# Nanobody substitutions against an archaeal DUF424 family protein

The site on this archaeal DUF424 family protein poses a mixed chemical problem. An exposed strand offers backbone hydrogen bonds, while nearby hydrophobic side chains lie among polar and charged groups. A binder has to cover the greasy surface without leaving buried polar atoms unpartnered.

Target sequence: MEGKILVKVHESNRRVIAICDPELLGKKFVDGQFQLDMNPLFYGGEEMSAEELGKLIKSLERAYPSYNIVGKKSIDLCLKNDLISKEGIGKISGIPHAMVF

Starting nanobody: QVQLVESGGGLVQPGGSLRLSCAASGFISDFIILGWYRQAPGKQRELVARFFFMTIIYYADSVKGRFTISGDNAKNTVYLQMNSLKPEDTAVYYCNAVKRLSRGSSEEEEYWGQGTQVTVSS

A model of the two together, with the target as the first chain:
């Protein structure tokens, strides 16, 4: 649990990797006309450690998957793995998120 | 080529509810935008609700609090739950999706469904 994040792989033309902080799962955050929806059908994946996530990112590198990343822990891990940059991080209700296409 | 097929429209009294479905022939996780527009007779098509990349949701002010968009990746379907319906909600509702053509490209491909009629009348 501690230091772990949730990772779900969605089948598509290119895989979509949904990554989120476990404590966000199933919650909704409202910010004006915008809402951040942590839908368990999309984000309810397997628990992974930082090390496991790093290995997954590297193993999928040449498949060019899309990434959908929500939460402070998840964002920090993806920054450390050079998957995203700080310029690509947005926030809704103080919760950071990033998308890799 | 992706096809979008809407269903669930119909006639309902004010205050009633309907649930619209949009079934995609491809993976909805491939789309950067997925959502619902509507068009009443003689009016321009307007955005109702949409997902940006399955996570960030936008609602038009006129429907906020009454309508809920949701998605089910396993069924490749997006839904619009419409509650507390008003005569002003009468329109053809269209499913819309936008897909980025390739990694690093700014080119996008847009898809529309055929529409489903929603009529709210006493």
């Amino acid at each position: 649990m501690e230091g772990k994040i949730l990772v779900k792989v969605h089948e598509s033309n290119r895989r979509v990797i949904a990554i989120c902080d476990p404590e966000l799962l199933g919650k909704k955050f409202v910010d004006g006309q915008f809402q951040l929806d942590m839908n368990p059908l999309f984000y309810g994946g397997e628990e992974m450690s930082a090390e496991e996530l790093g290995k997954l990112i590297k193993s999928l590198e040449r498949a060019y998957p899309s990434y959908n990343i929500v939460g402070k822990k998840s964002i920090d891990l993806c920054l450390k793995n050079d998957l995203i940059s700080k310029e690509g991080i947005g926030k809704i209700s103080g919760i950071p998120h990033a998308m890799v296409f | 080529q992706v096809q979008l097929v809407e269903s669930g429209g119909g006639l309902v009294q004010p205050g009633g509810s309907l649930r619209l479905s949009c079934a995609a022939s491809g993976f909805i996780s491939d789309f950067i935008i997925l959502g619902w527009y509507r068009q009443a007779p003689g009016k321009q098509r307007e955005l109702v609700a949409r997902f940006f990349f399955m996570t960030i949701i936008y609602y038009a002010d006129s429907v906020k609090g009454r309508f809920t968009i949701s998605g089910d990746n396993a069924k490749n379907t997006v839904y619009l739950q419409m509650n507390s319906l008003k005569p002003e909600d009468t329109a053809v509702y269209y499913c819309n999706a936008v897909k980025r053509l390739s990694r690093g490209s700014s080119e996008e491909e847009e898809y529309w469904g055929q529409g489903t009629q929603v009529t709210v009348s006493s």

Every effect reported here rests on a computed assessment of a predicted structure, so neither structures nor outcomes are measured. Numbering runs sequentially along each chain, without an antibody scheme, and residues belong to the binder unless marked as the target's. Each mutant is compared with the parent, the best design up to that point.

## Mutant 1

CDR2 takes tryptophan in place of Tyr58 and lysine in place of Tyr59, and CDR3 takes threonine in place of Ser102. Tyr58 lies against target Gln33 and Phe34 and hydrogen-bonds to that glutamine, as does the Tyr59 backbone. Ser102 grazes target Arg14.

Predicted affinity is lower. Lys59 keeps the backbone bonds, and Trp58 keeps the packing but loses the hydrogen bond. The missing hydroxyl may contribute, though its effect is not isolated.

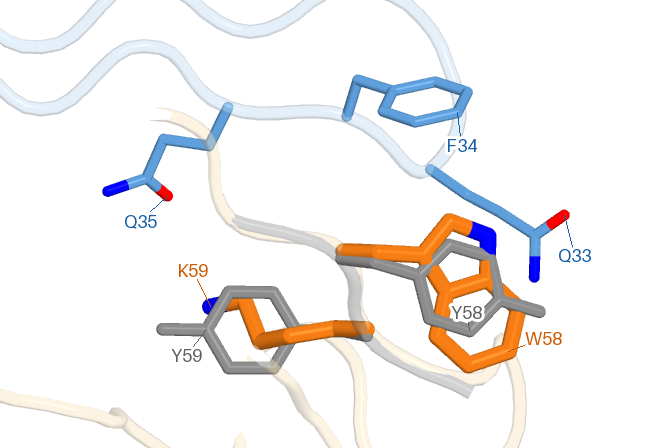
Tryptophan in place of Tyr58 and lysine in place of Tyr59 near target Gln33, Phe34 and Gln35, with old side chains gray, new ones orange and target residues blue. These views use one predicted model apiece and draw its polar contacts as dashes; some don't hold up in repeat predictions, and the text doesn't count them.

## Mutant 2

This mutant has methionine in place of Ile57, lysine in place of Tyr59 and glycine in place of Arg100. Ile57 and Tyr59 pair with the target backbone at Gln35 and Gln33, while Arg100 in CDR3 rests on target Phe101.

The modelled interface deteriorates sharply. No reliable binding arrangement emerges, so contacts cannot identify the cause.

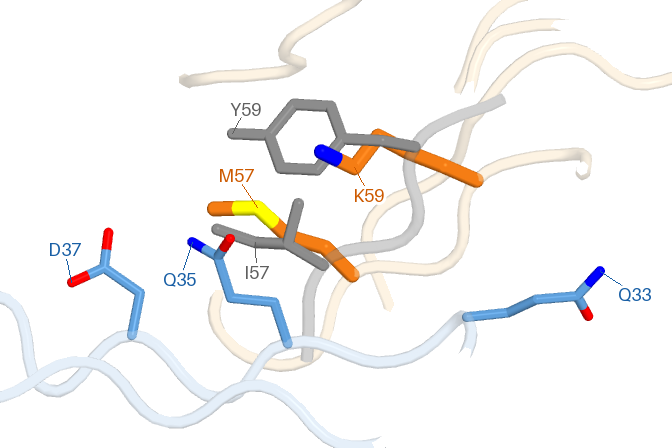
Methionine in place of Ile57 and lysine in place of Tyr59, with target Gln33, Gln35 and Asp37.

## Mutant 3

The substitutions are tryptophan in place of Phe27, glutamine in place of Ile57 and alanine in place of Tyr59. Phe27 in CDR1 touches target Glu11 and Ser12; the others pair with the target strand.

Predicted affinity is lower, although the pairing survives and Gln57 adds hydrogen bonds to target Gln35 and Asp37. Trp27 loses target Glu11, and Asp30 loses a bond to target Asn13. The new bonds may not repay the cost of stripping water from polar groups.

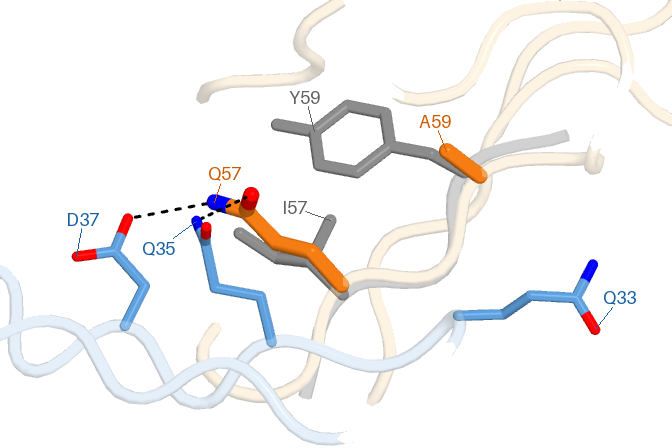
Glutamine in place of Ile57 and alanine in place of Tyr59, with target Gln33, Gln35 and Asp37.

## Mutant 4

The only substitution is threonine in place of Ile56, a CDR2 residue nestled against target Ile92, His97 and Met99.

Predicted affinity is much lower, and the binder cannot be placed with confidence. Threonine is branched like isoleucine but smaller and polar, probably a poor match for this largely hydrophobic patch.

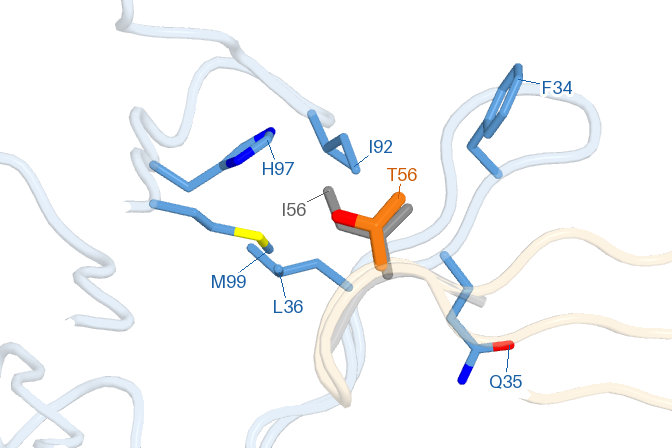
Threonine in place of Ile56, with target Ile92, His97 and Met99.

## Mutant 5

Here glycine stands in place of Ser29, aspartate in place of Thr55 and arginine in place of Tyr59. Ser29 touches target Val16. Thr55 hydrogen-bonds to target Tyr43 and Asn68 and, like Tyr59, pairs with the target strand.

The modelled interface deteriorates greatly, leaving no dependable structure. A carboxylate near target Asp37 could be repelled, but this is conjecture.

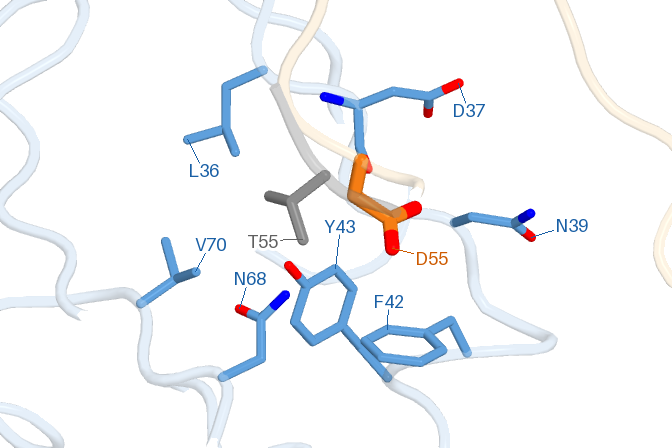
Aspartate in place of Thr55, with target Asp37, Tyr43 and Asn68.

## Mutant 6

This mutant carries leucine in place of Ile33, lysine in place of Arg100 and tyrosine in place of Ser102. Ile33 in CDR1 has no consistent target partner, Arg100 meets target Phe101, and Ser102 brushes target Arg14.

Predicted affinity is higher, and all three substitutions pass into the new parent. Lys100 only skims target Arg14 and Phe101, while Leu33 and Tyr102 make no lasting contact. The contacts do not explain the gain.

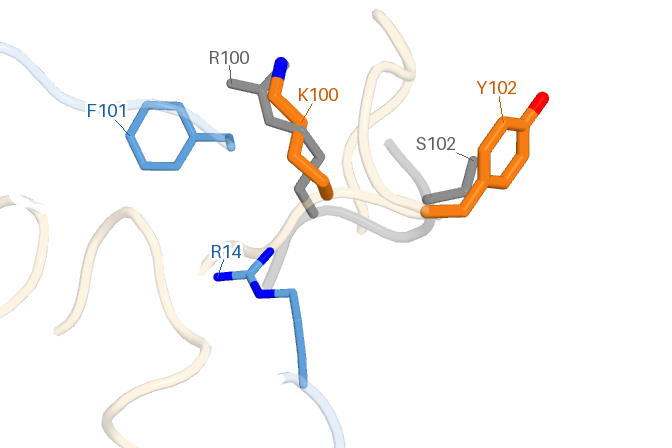
Lysine in place of Arg100 and tyrosine in place of Ser102, with target Arg14 and Phe101.

## Mutant 7

CDR2 receives methionine in place of Phe53, which sits against target Val16, Asn68, Met99 and Phe101.

The modelled interface deteriorates. Met53 retains a backbone bond to target Asn68 but packs against only target Met99 and Phe101. In this parent, the ring's broader coverage appears useful.

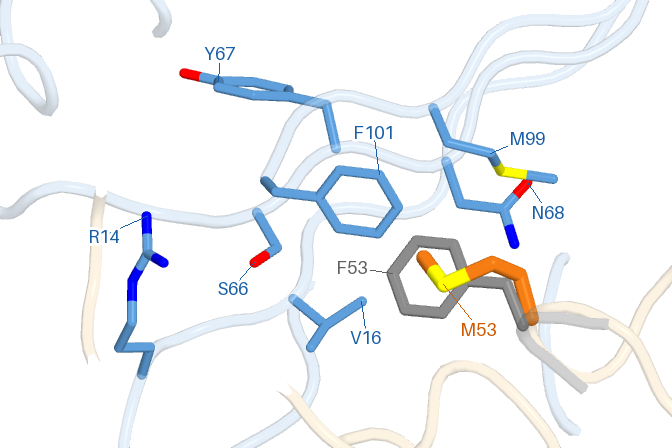
Methionine in place of Phe53, with target Val16, Asn68, Met99 and Phe101.

## Mutant 8

Leucine in place of Phe27 accompanies tyrosine in place of Phe53 and phenylalanine in place of Tyr58. In the parent, Phe27 touches target Ser12 and Asn13, the Phe53 backbone bonds to target Asn68, and Tyr58 bonds to target Gln33.

Predicted affinity is lower. Tyr53 gains a hydrogen bond to target Ser66 but loses the backbone bond, Phe58 loses its bond, and Leu27 reaches only target Ser12. Any of these losses could matter.

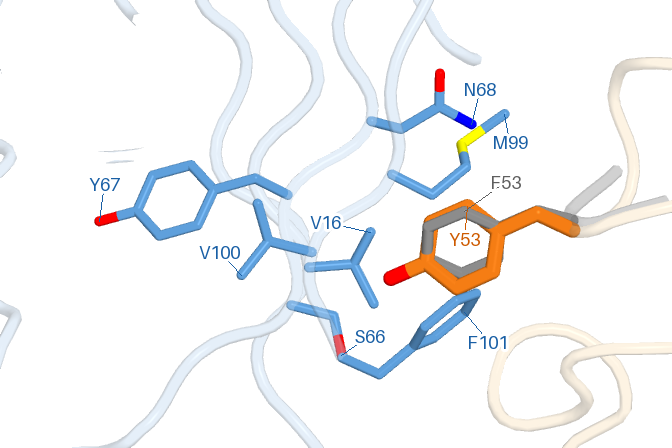
Tyrosine in place of Phe53, with target Ser66, Asn68, Met99 and Phe101.

## Mutant 9

Leucine goes in place of Phe53, the residue spanning target Val16, Asn68, Met99 and Phe101.

Predicted affinity is far lower. Leu53 keeps the same contacts as methionine did, so reduced coverage cannot explain the larger penalty. Its branched shape may fit less easily than a flat ring or flexible chain.

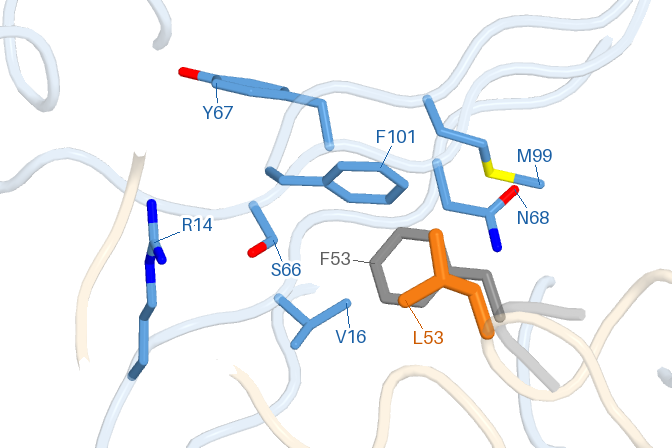
Leucine in place of Phe53, with target Val16, Asn68, Met99 and Phe101.

## Mutant 10

The mutant combines threonine in place of Phe27, asparagine in place of Thr55 and aspartate in place of Gly104. Phe27 touches target Ser12 and Asn13, Thr55 bonds to target Asp37, Tyr43 and Asn68, and Gly104 pairs with the backbone of target Phe101.

The modelled interface deteriorates severely. Thr27 and Asp104 hold no stable contact, and Asn55 merely brushes the target strand. Lost contacts in all three loops probably add up.

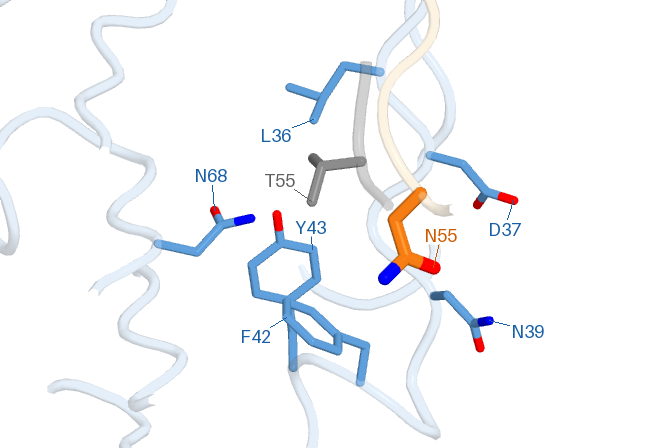
Asparagine in place of Thr55, with target Asp37, Tyr43 and Asn68.

## Mutant 11

CDR1 takes threonine in place of Ser29, which in this parent makes only glancing contact with target Ser12 and Val16.

The modelled interface improves, and this mutant becomes the parent. Thr29 settles against target Phe42, suggesting that the added methyl group finds nonpolar surface that serine leaves unused.

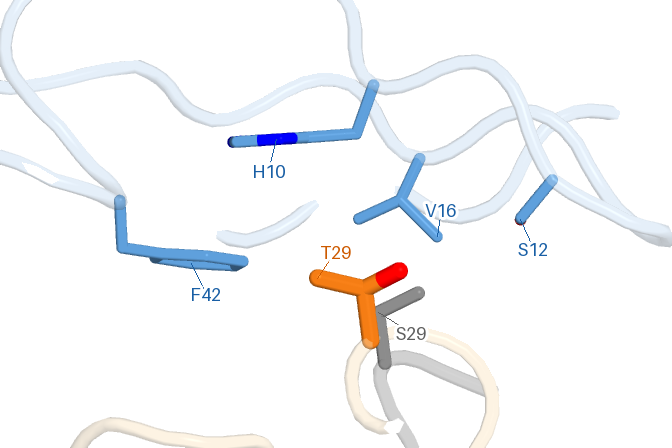
Threonine in place of Ser29, with target His10, Ser12, Val16 and Phe42.

## Mutant 12

With Thr29 present, methionine again goes in place of Phe53, whose contacts now include target Ser66.

Predicted affinity is lower. Met53 keeps its backbone bond but gives up packing against target Val16, Ser66 and Asn68, which again suggests a cost for reduced coverage in this background.

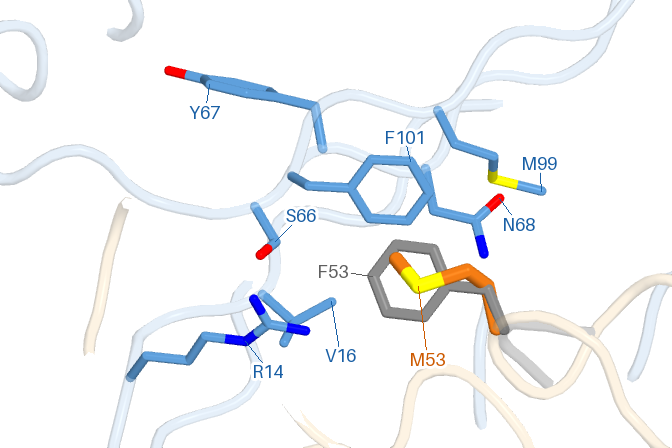
Methionine in place of Phe53, with target Val16, Ser66, Asn68 and Met99.

## Mutant 13

The substitutions are leucine in place of Asp30, valine in place of Arg103 and glutamine in place of Gly104. Asp30 hydrogen-bonds to target Ser12. Arg103 lies along target Arg14, Ala63 and Tyr64, bonding to the alanine's backbone, and Gly104 grazes target Arg14.

The modelled interface deteriorates. Leu30 meets target Arg14 and Gln104 meets target Tyr64, but Val103 scarcely reaches the target. The new packing apparently fails to replace the lost hydrogen bonds and arginine's reach.

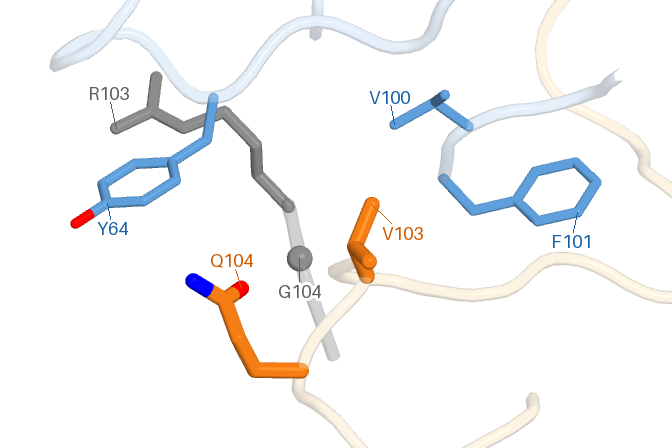
Valine in place of Arg103 and glutamine in place of Gly104 near target Tyr64, Val100 and Phe101, with the old binder laid onto the new pose.

## Mutant 14

This mutant has tyrosine in place of Met54, glutamate in place of Ile57 and glutamate in place of Lys100. Met54 contacts target Phe42, Ile57 target Gln35 and Asp37, and Lys100 target Phe101.

Predicted affinity is lower. Tyr54 keeps its partner, but Glu100 makes only faint contact. Glu57 gains a bond to target Gln35 while sitting near target Asp37, whose backbone bond to Thr55 disappears. Repulsion between the carboxylates is a plausible contributor.

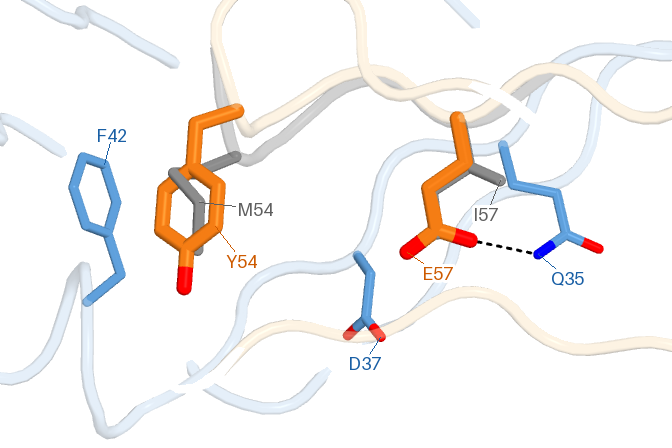
Glutamate in place of Ile57 and tyrosine in place of Met54, with target Gln35, Asp37 and Phe42.

## Mutant 15

Methionine in place of Phe53 comes with proline in place of Leu101 and tyrosine in place of Glu109. Phe53 covers target Val16, Ser66, Asn68, Met99 and Phe101; the two CDR3 residues have no regular target partner.

Predicted affinity is higher, and the new parent inherits all three substitutions. Met53 makes the same reduced contacts as before, and neither Pro101 nor Tyr109 engages the target, but Arg103 gains packing against target Val100 and Phe101. Since methionine alone is unfavorable in the same parent, the CDR3 pair seems to make the difference, perhaps by shaping the loop. Their individual roles are unresolved.

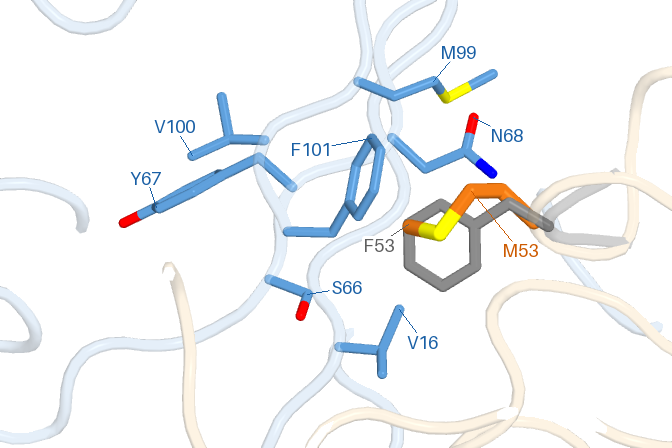
Methionine in place of Phe53, with target Asn68, Met99, Val100 and Phe101.

## Mutant 16

Serine in place of Thr55 joins threonine in place of Ile56 and glutamate in place of Tyr102. Thr55 leans on target Tyr43 and Met99, Ile56 on target Ile92, His97 and Met99, and Tyr102 skims target Arg14.

The modelled interface deteriorates steeply. Ser55 preserves the hydrogen bonds but loses target Met99, Thr56 retains only target Ile92, and Glu102 remains peripheral. Lost hydrophobic packing is the likely cause, consistent with mutant 4.

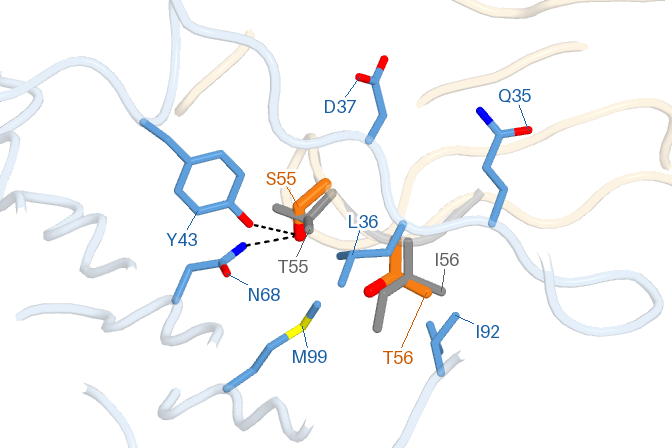
Serine in place of Thr55 and threonine in place of Ile56, with target Tyr43, Asn68, Ile92 and Met99.

## Mutant 17

Here tyrosine stands in place of Phe52, glycine in place of Thr55 and threonine in place of Ser105. Phe52 in CDR2 contacts target Met99 and Phe101, Thr55 bonds to target Tyr43 and Asn68, and Ser105 has no persistent contact.

Predicted affinity is lower. Gly55 keeps only the backbone pairing with target Asp37, Tyr52 touches the target lightly, and Thr105 stays unengaged. Either CDR2 substitution could account for the decline.

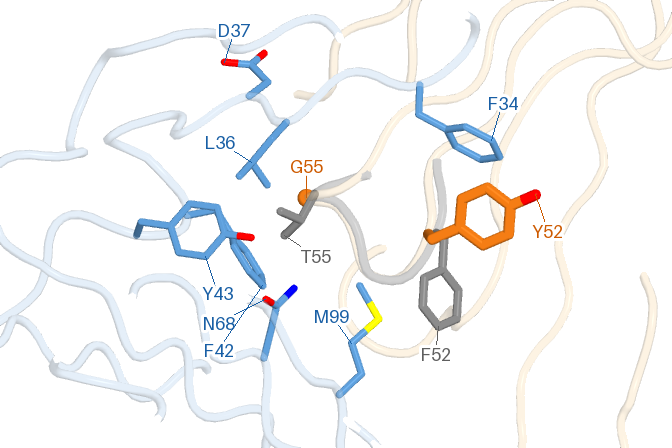
Glycine in place of Thr55 and tyrosine in place of Phe52, with target Asp37, Tyr43, Asn68 and Met99.

## Mutant 18

The mutant carries glycine in place of Thr55, leucine in place of Ile56 and tyrosine in place of Arg103. Thr55 bonds to target Asp37, Tyr43 and Asn68, and Ile56 meets target Ile92, His97 and Met99. Arg103 contacts target Tyr64, Val100 and Phe101 and bonds to the backbone of target Pro65.

The modelled interface deteriorates. Gly55 makes no hydrogen bonds, and Leu56 shifts to target Phe34, Leu36 and Ile92. Tyr103 lies against target Arg14, Tyr64 and Phe101 without the backbone bond. The rearranged packing probably cannot offset the lost bonds.

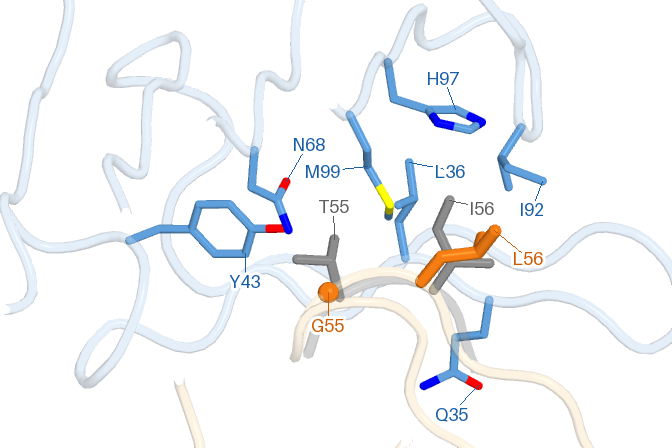
Glycine in place of Thr55 and leucine in place of Ile56, with target Leu36, Tyr43, Asn68 and Ile92.

## The resulting design

Mutant 15 is the best design overall, with much higher predicted affinity than the start. It carries Thr29, Leu33, Met53, Lys100, Pro101, Tyr102 and Tyr109.

Final sequence: QVQLVESGGGLVQPGGSLRLSCAASGFITDFILLGWYRQAPGKQRELVARFFMMTIIYYADSVKGRFTISGDNAKNTVYLQMNSLKPEDTAVYYCNAVKKPYRGSSEEYEYWGQGTQVTVSS

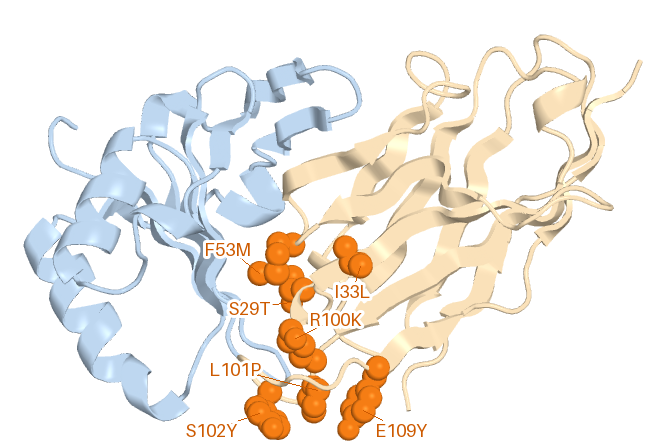
The whole final complex, with the target pale blue, the binder pale orange and side chains that differ from the start as orange spheres.

## What this target wants from a binder

The predictions favor a CDR2 whose backbone at positions 55, 57 and 59 pairs with target Asp37, Gln35 and Gln33. Along it, they favor isoleucine at 56 against target Ile92, His97 and Met99, and threonine at 55, which combines packing with hydrogen bonds to target Tyr43 and Asn68. A nonpolar residue at 57 and a hydrogen-bonding tyrosine at 58 also appear preferred, although the evidence at 55, 57 and 58 comes from combined substitutions.

Hydrophobic side chains at 52 and 53 cover target Met99 and Phe101. Phenylalanine is favored at 53 in single comparisons, and methionine is carried forward only alongside Pro101 and Tyr109. Around this core, the models favor threonine at 29 against target Phe42 and, less certainly, aspartate at 30 and arginine at 103 as hydrogen-bonding partners.

The predictions argue most directly against a small polar residue at 56 and leucine at 53. More tentatively, they disfavor negative charge near target Asp37 and trading established hydrogen bonds for extra bulk.